# Substitutions in a minibinder against a DUF3718 domain-containing protein

The site on this DUF3718 domain-containing protein from Echinimonadaceae posed a mixed chemical problem. Aliphatic side chains and tyrosine rings lay beside loops bearing both positive and negative charges, so a binder had to cover a nonpolar surface while accommodating groups that need water or a polar partner. The starting point was a helical minibinder of 69 residues.

Target sequence: MNKVCLTVAAATMGMASVATSTAAMDPYVENALVDICLSSQSNRVHTFKTTVASYRIDMQLVANNVVCNGEDIGSFAAEAGADRTANYIRSKQEGYVEVHDIAQKLAVTVPQA

Starting binder sequence: SKEDMAYNLVQQMKENQSESIMDLYLSLLVNHDVSLETVKEAAKEVGVSEDLEKRIIKRFEELKKEKDQ

In silico complex, binder last:
């Protein structure tokens, strides 16, 4: 397989597969989820809860449906060293089926500080 | 705009009919003070099925009642 395959790959970047990125999220929703993801890294449970409450979303919906940088929001917090926030989030996930397809969740990309 | 948000979110609900995702989207619409009329107009513009439109409206009203309490 030769350099023509690389040219086709470049055309793939312009092909229908890019157009299927319908994951383009409404700006308000994206800002809300990014804000929520960032607050989960604070390791301050009150800060996290206050942020989620400011958007009037049930905490269980956040805990079970939000993906930050490709990770479940509880795992995202844990990787940031925010163990208190991660434990809180994971406590809200208990009693829920964790085998949900990640592709059916709301995924945002969070800026790395 | 509220109308753009409603259109975008209803479009997403048409594409992903998970009850949890719908609840999250509808909660955000309620929080942003999007009116029921705007949601109904968005549903008609997106072209959702009659069943989906009824589900969206019913759930939106339930969530608004819960948030207003």
């Amino acid at each position: 397989m030769n350099k023509v395959c690389l040219t086709v790959a470049a055309a793939t970047m312009g092909m229908a597969s890019v157009a299927t990125s319908t994951a383009a999220m409404d700006p308000y929703v994206e800002n809300a989820l990014v804000d929520i993801c960032l607050s989960s890294q604070s390791n301050r449970v009150h800060t996290f809860k206050t942020t989620v409450a400011s958007y009037r979303i049930d905490m269980q919906l956040v805990a079970n449906n939000v993906v930050c940088n490709g990770e479940d929001i509880g795992s995202f917090a844990a990787e940031a060293g925010a163990d208190r926030t991660a434990n809180y989030i994971r406590s809200k996930q208990e009693g829920y089926v964790e085998v949900h397809d990640i592709a059916q969740k709301l995924a945002v990309t969070v800026p790395q500080a | 705009s509220k109308e753009d948000m409603a259109y975008n979110l209803v479009q997403q609900m048409k594409e992903n009919q998970s009850e949890s995702i719908m609840d999250l989207y509808l909660s955000l619409l309620v929080n942003h003070d999007v009116s029921l009329e705007t949601v109904k107009e968005a549903a008609k513009e997106v072209g959702v099925s009659e069943d989906l439109e009824k589900r969206i409206i019913k759930r939106f009203e339930e969530l608004k009642k819960e948030k207003d309490q």

All structures and binding outcomes here were predicted computationally, and none was measured in an experiment. Each design was made from the baseline, the best binder up to that point, and compared with it.

## Design 1: D23L/L24P

With D23L/L24P made in the starting binder, predicted binding fell sharply. In the binder's second helix, Asp23 had rested against target Leu61, and Leu24 against target Ile57, Leu61 and Leu106. The variant could not be placed reliably. Proline probably disturbed the helix as well as removing a hydrophobic side chain, though its effect was not separated from that of Leu23.

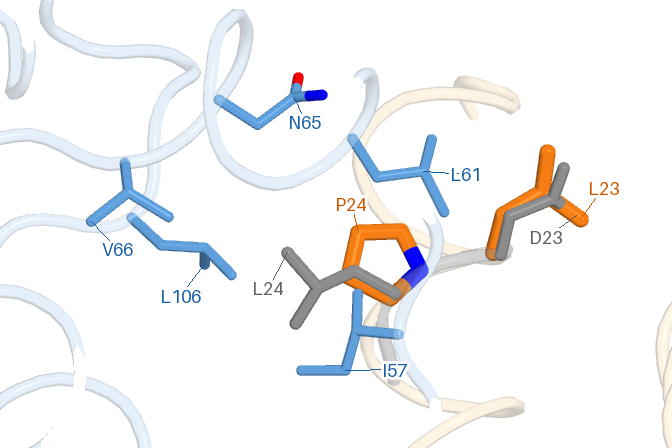
D23L/L24P overlaid on the earlier pose, with old side chains gray, new ones orange, and target Ile57, Leu61, Asn65, Val66 and Leu106 blue. Here and below, any dashes link polar atoms that lie close in one sampled model; a bond that most other predictions lack is treated as absent in the text.

## Design 2: I21T/N31G

The I21T/N31G variant, built from the same baseline, was predicted to be much the weaker binder. Binder Ile21 had contacted target Asn65, Lys105 and Leu106, while binder Asn31 had hydrogen-bonded to target Tyr28 and lain against Tyr55 and Arg56. No dependable binding geometry emerged. Both substitutions removed contact surface, and glycine also tends to loosen helices, so either could have been responsible.

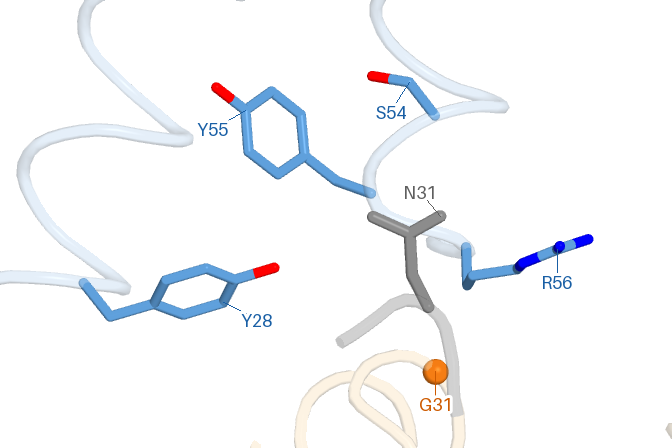
N31G beside target Tyr28, Ser54, Tyr55 and Arg56.

## Design 3: Y25R

A single change was made, Y25R, and the computed outcome was a large decline in binding. The ring of binder Tyr25 had leaned on target Leu106, whereas the arginine variant had no well-defined placement. A flexible, charged side chain was presumably a poor partner for leucine, which offers nothing to offset the cost of stripping water from a charge.

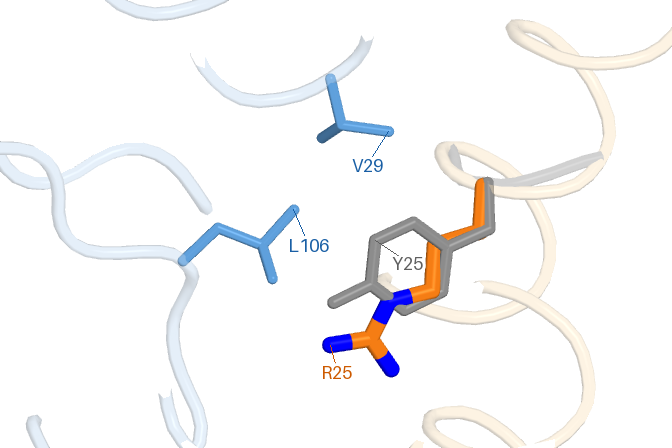
Y25R overlaid on the earlier pose, near target Val29 and Leu106.

## Design 4: H32F

The binder bearing H32F outperformed the baseline in the predictions. Binder His32 had contacted target Tyr28, and Phe32 reached both Tyr28 and Tyr55. The larger, less polar ring seemed to suit these tyrosines well enough to outweigh the loss of the hydrogen bond from binder Asn31 to target Tyr28. H32F was carried forward as the new baseline.

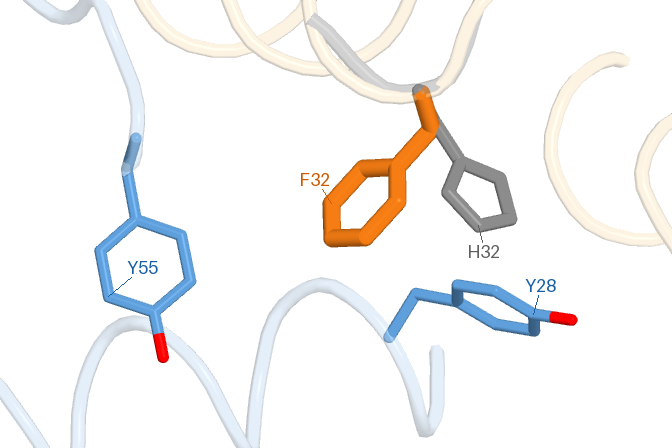
H32F with target Tyr28 and Tyr55.

## Design 5: L28M

Carrying L28M, the modelled complex appeared far less stable than the new baseline. Binder Leu28 had sat among target Val29, Tyr55 and Ile57, but the variant's position was uncertain. Since methionine is also hydrophobic, the loss suggested that this patch depended on leucine's compact, branched shape.

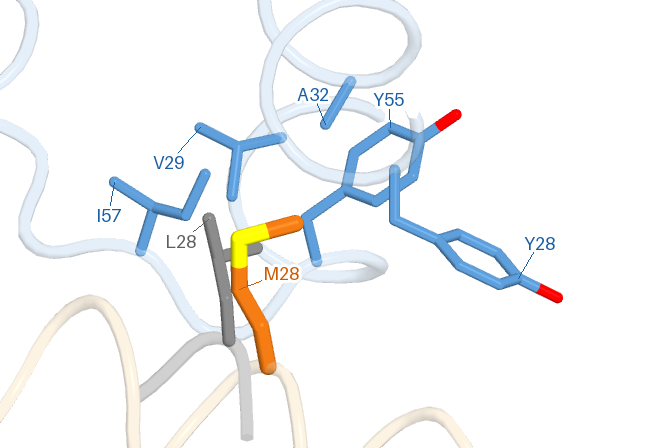
L28M among target Tyr28, Val29, Ala32, Tyr55 and Ile57.

## Design 6: N31Q

When N31Q was introduced, predicted binding dropped steeply. Binder Asn31 had still fitted against target Tyr55 and Arg56, even without its hydrogen bond to Tyr28. Glutamine kept the amide and added a methylene, which pointed to a tight limit on length, although no trustworthy complex was available to confirm it.

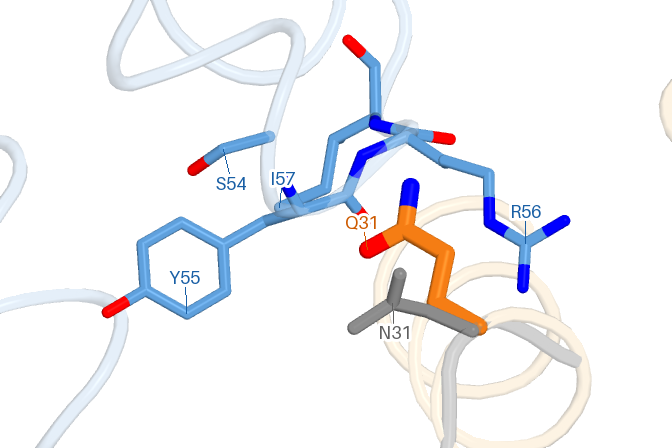
N31Q overlaid on the earlier pose, beside target Ser54, Tyr55, Arg56 and Ile57.

## Design 7: S18D

The S18D variant was predicted to bind neither more strongly nor more weakly than the baseline. Ser18, in a binder loop, had made no persistent contact, and Asp18 only grazed target Asn65, probably leaving its charge in water. A salt bridge appeared between binder Lys67 and target Asp58 without evident benefit. The substitution was not kept.

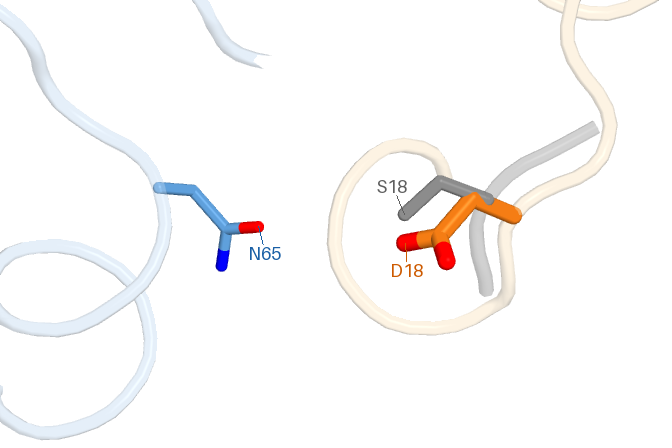
S18D near target Asn65.

## Design 8: V30E/N31D

The binder was changed by V30E/N31D, and the outcome was a large decline in predicted binding. Binder Val30 had only skimmed target Arg56, whereas Glu30 and Asp31 both formed salt bridges with it. Asp31 also stayed against target Tyr55 and hydrogen-bonded to Tyr28. Nearby, binder Leu28 gained contact with target Tyr28, but binder Phe32 lost Tyr55.

The added contacts did not explain the decline. The lost aromatic packing, or the cost of crowding adjacent carboxylates into the interface, may have outweighed them.

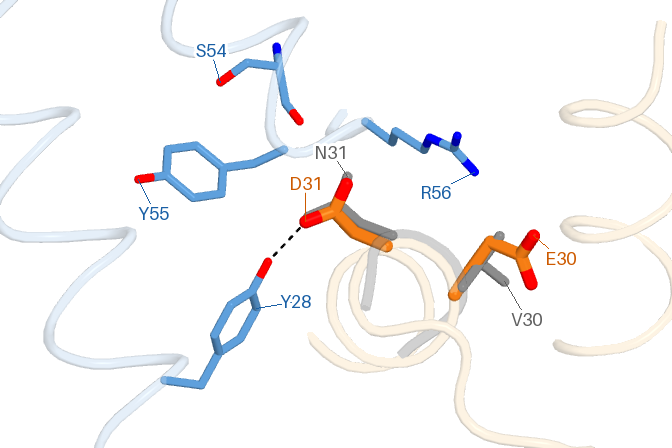
V30E/N31D with target Tyr28, Ser54, Tyr55 and Arg56.

## Design 9: Y25F

The binder bearing Y25F performed like the baseline in the predictions. Binder Tyr25 had contacted target Val29 and Leu106 in this baseline, and Phe25 retained Leu106. Taken with Y25R, this suggested that the ring mattered and the hydroxyl was dispensable. Tyrosine stayed in place.

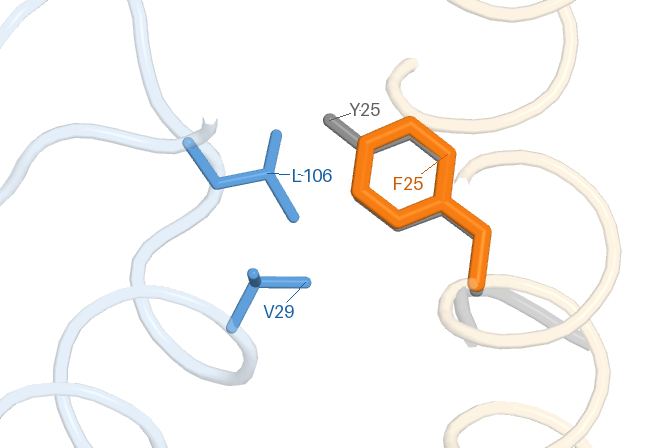
Y25F beside target Val29 and Leu106.

## Design 10: I21M

With I21M, the computed complex appeared much less stable than the baseline. Binder Ile21 had nestled against target Asn65, Gln104, Lys105 and Leu106, of which Met21 kept only Gln104. Binder Asp23, Tyr25 and Phe32 also parted from target Leu61, Leu106 and Tyr55, respectively, while binder Gln12 met target Ala24. Such widespread changes suggested that the branched isoleucine helped to seat the whole helix.

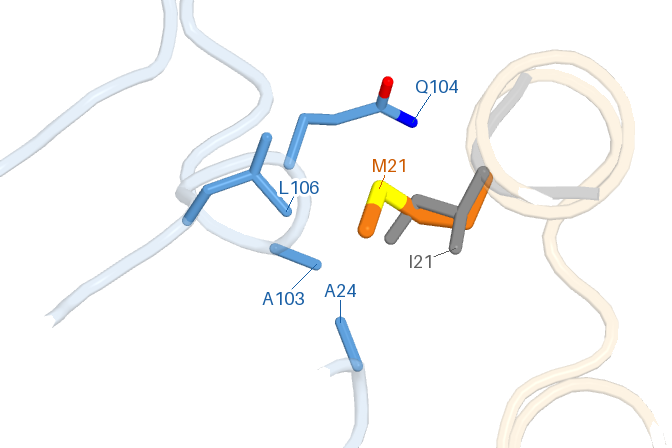
I21M with the old binder overlaid on the new pose, near target Ala24, Ala103, Gln104 and Leu106.

## Design 11: D23L/N31L

Making D23L/N31L sent predicted binding far down. Binder Asp23 had adjoined target Leu61, and Asn31 had adjoined target Tyr55 and Arg56, but the leucines' contacts could not be established. Leucine might have seemed a natural partner for Leu61 or a tyrosine ring, yet the added hydrophobicity did not help. Neither substitution was tried alone.

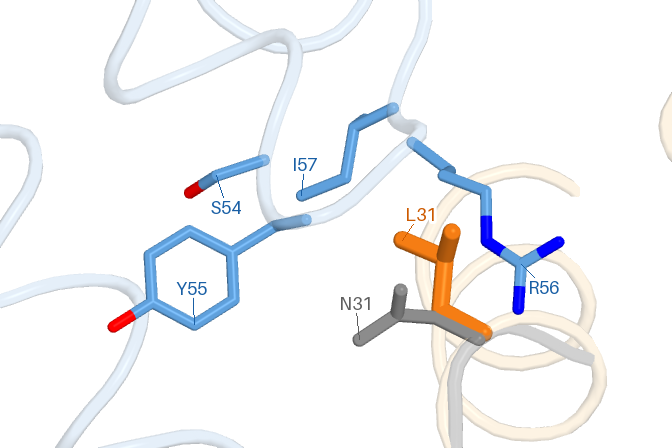
N31L overlaid on the earlier pose, with target Ser54, Tyr55, Arg56 and Ile57.

## Design 12: L9F/L24F

Built from the baseline, the L9F/L24F variant was by far the weaker predicted binder. Binder Leu9 had touched target Val29, and Leu24 had occupied the patch formed by target Ile57, Leu61 and Leu106. The variant found no convincing arrangement on the target. A rigid ring may have been too bulky at either position.

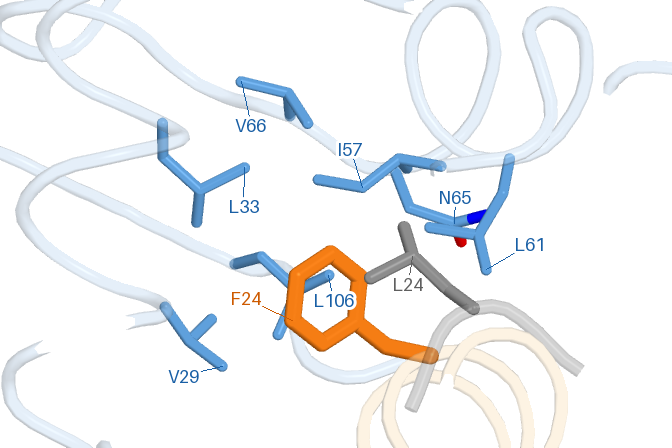
L24F among target Val29, Leu33, Ile57, Leu61 and Leu106.

## Design 13: S20L/K67T

The next change, S20L/K67T, brought a severe decline in computed binding. Binder Ser20 had lain at the fringe of target Leu61 and Asn65. Lys67, in the binder's fourth helix, had rested on target Arg56 and hydrogen-bonded to its backbone. Threonine was probably too short to do the same, and Leu20 may have added crowding, but the complex was too uncertain to tell.

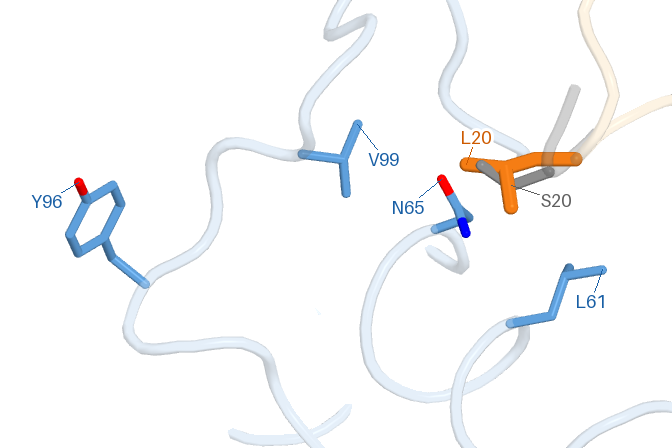
S20L near target Leu61, Asn65, Tyr96 and Val99.

## Design 14: M5N/Y25M

The binder bearing M5N/Y25M greatly underperformed the baseline in predicted binding. Binder Met5 had covered target Asp26 and Tyr28, and Tyr25 had covered target Val29 and Leu106. No reliable placement remained. Shortening Met5 to a polar amide and removing the ring at position 25 could each have eroded nonpolar packing.

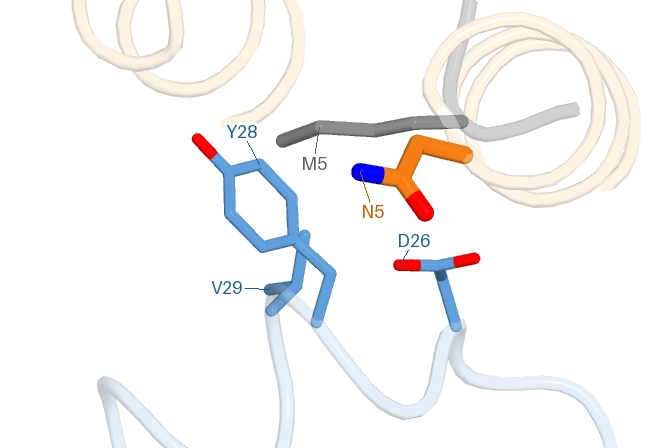
M5N beside target Asp26, Tyr28 and Val29.

## Design 15: D4E

Carrying D4E, the modelled complex appeared about as stable as the baseline. Binder Asp4 and its replacement both made only glancing contact with target Asp26. Lengthening a peripheral side chain while keeping its charge apparently mattered little, and Asp4 was retained.

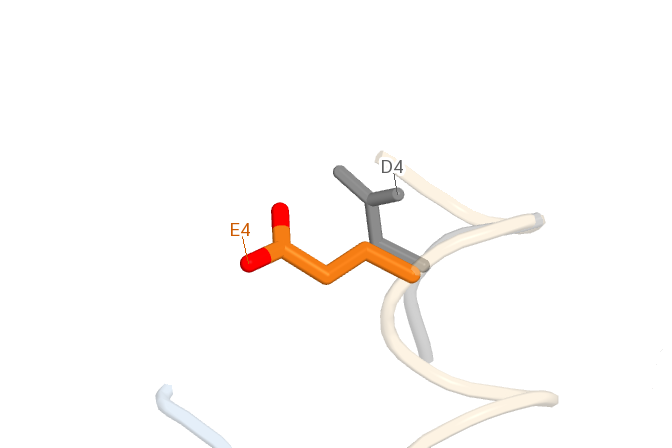
D4E, with no target residue close enough to be drawn.

## Design 16: M5V/N31Q

When M5V/N31Q was made, predicted binding fell heavily. The variant could not be positioned with confidence, leaving unknown what replaced the contacts of binder Met5 with target Asp26 and Tyr28, and of binder Asn31 with target Tyr55 and Arg56. N31Q alone had already caused a large loss, so this said little about valine at position 5.

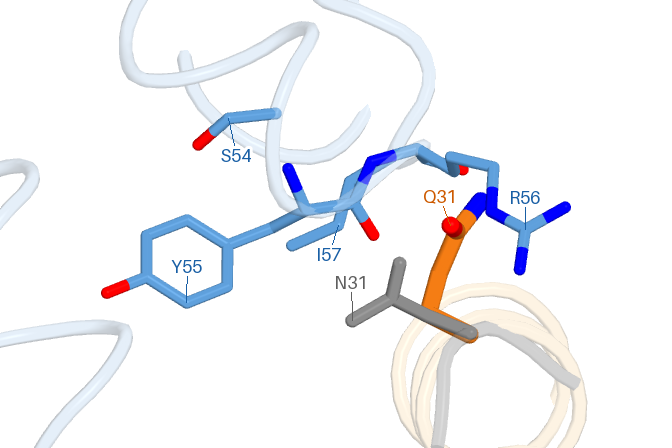
N31Q superimposed on the earlier pose, near target Ser54, Tyr55, Arg56 and Ile57.

## Design 17: L9S/M22I

The L9S/M22I variant was built from the baseline and was predicted to be the stronger binder. Binder Leu9 had pressed against target Val29, which Ser9 only brushed, and neither Met22 nor Ile22 held a lasting contact with the target. Elsewhere, binder Gln12 gained a hydrogen bond to the backbone of target Ala23.

The contacts at the substituted positions did not account for the gain. The smaller serine may have let the first helix settle differently, or isoleucine may have adjusted the binder's internal packing. Neither could be credited alone, and both joined H32F in the baseline.

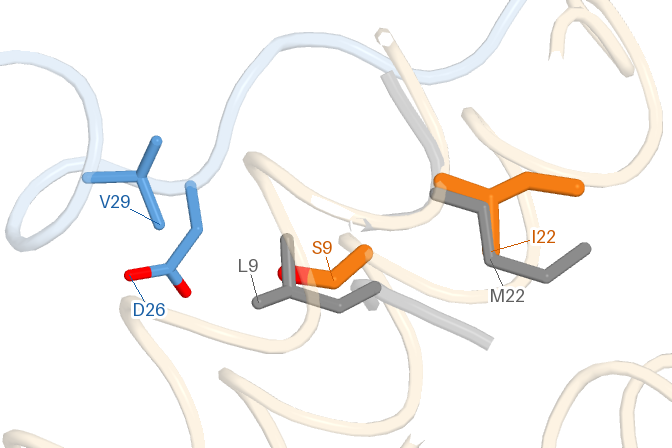
L9S/M22I with target Asp26 and Val29.

## Design 18: S20A/L28M

The new baseline was changed by S20A/L28M, and the computed outcome was a steep decline. Binder Ser20 had been marginal to target Leu61 and Asn65, whereas Leu28 had fitted against target Val29, Tyr55 and Ile57. As with L28M alone, no credible complex emerged, making methionine the likelier cause and leaving the effect of alanine open.

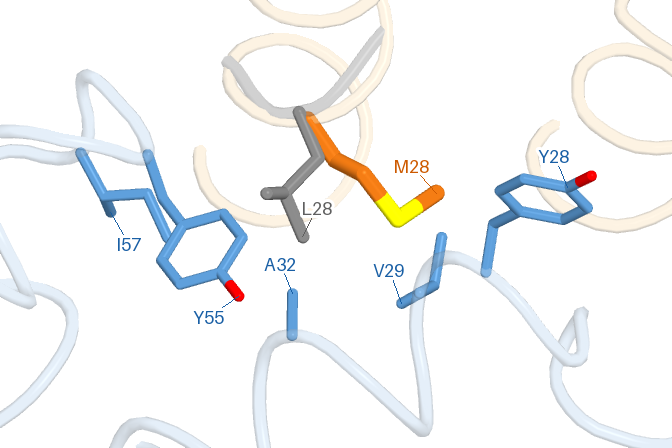
L28M overlaid on the earlier pose, among target Tyr28, Val29, Ala32, Tyr55 and Ile57.

## Design 19: N31G/E66K

The binder bearing N31G/E66K underperformed the baseline in the predictions. Binder Glu66 had sat near the like charge of target Asp58, and Lys66 turned that pairing into a salt bridge. However, Gly31 scarcely reached target Tyr55 and Arg56, where Asn31 had fitted. Binder Leu28 also lost target Tyr55, and target Arg56 lost its backbone hydrogen bond with binder Lys67 and its salt bridge with binder Asp68. The better charge pairing was plausibly outweighed by this loosening, and neither substitution was kept.

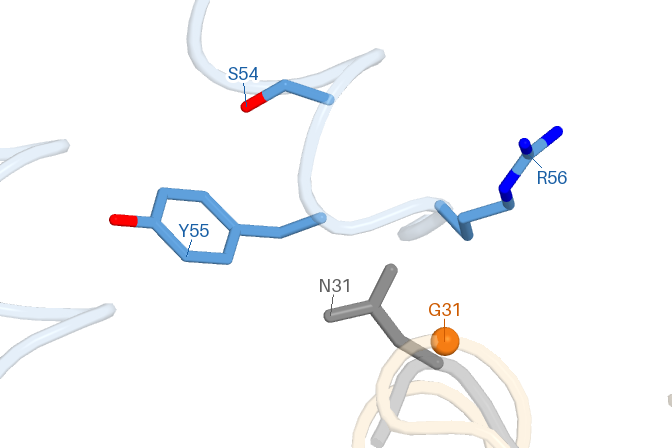
N31G beside target Ser54, Tyr55 and Arg56.

## The resulting binder

The best binder overall was design 17, carrying L9S/M22I/H32F. It was predicted to bind far better than the starting sequence, and its interface was modelled with confidence.

Final binder sequence: SKEDMAYNSVQQMKENQSESIIDLYLSLLVNFDVSLETVKEAAKEVGVSEDLEKRIIKRFEELKKEKDQ

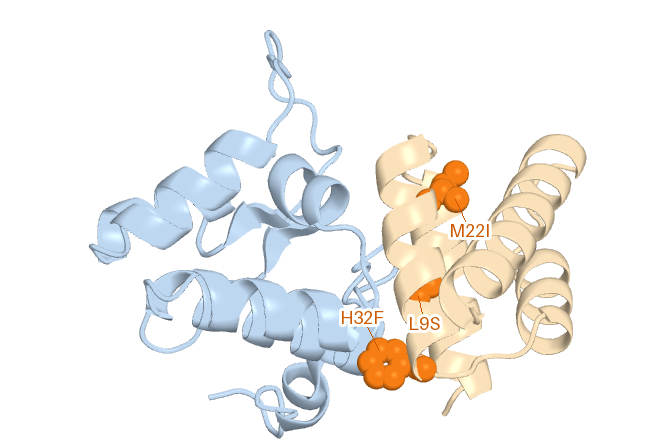
The whole final complex, with the target pale blue, the binder pale orange and side chains that differ from the start as orange spheres.

## What the target wanted from a binder

The predictions favored a closely fitted hydrophobic face on the binder's second helix, with Ile21, Leu24 and Leu28 spanning target Val29, Tyr55, Ile57, Leu61 and Leu106. Branched aliphatic shape seemed important, since even methionine was costly at positions 21 and 28. Aromatic rings completed the face, with tyrosine or phenylalanine at binder position 25 against target Leu106, and phenylalanine at position 32 against target Tyr55.

Beside this face, the predictions favored asparagine at binder position 31. Every design that replaced it fared worse, although only glutamine was tested alone. Binder Met5 and Asn8 against target Asp26, and binder Lys67 and Asp68 against target Arg56, flanked the interface, but their separate contributions were not established. Binder Ser9 and Ile22 were favored as a pair, while peripheral positions 4 and 18 tolerated the acidic substitutions tried.

The predictions argued against proline in the contact helix, arginine at position 25, and longer or bulkier replacements for the closely fitted aliphatic residues. They also gave no support to adding salt bridges at the expense of packing around target Tyr55.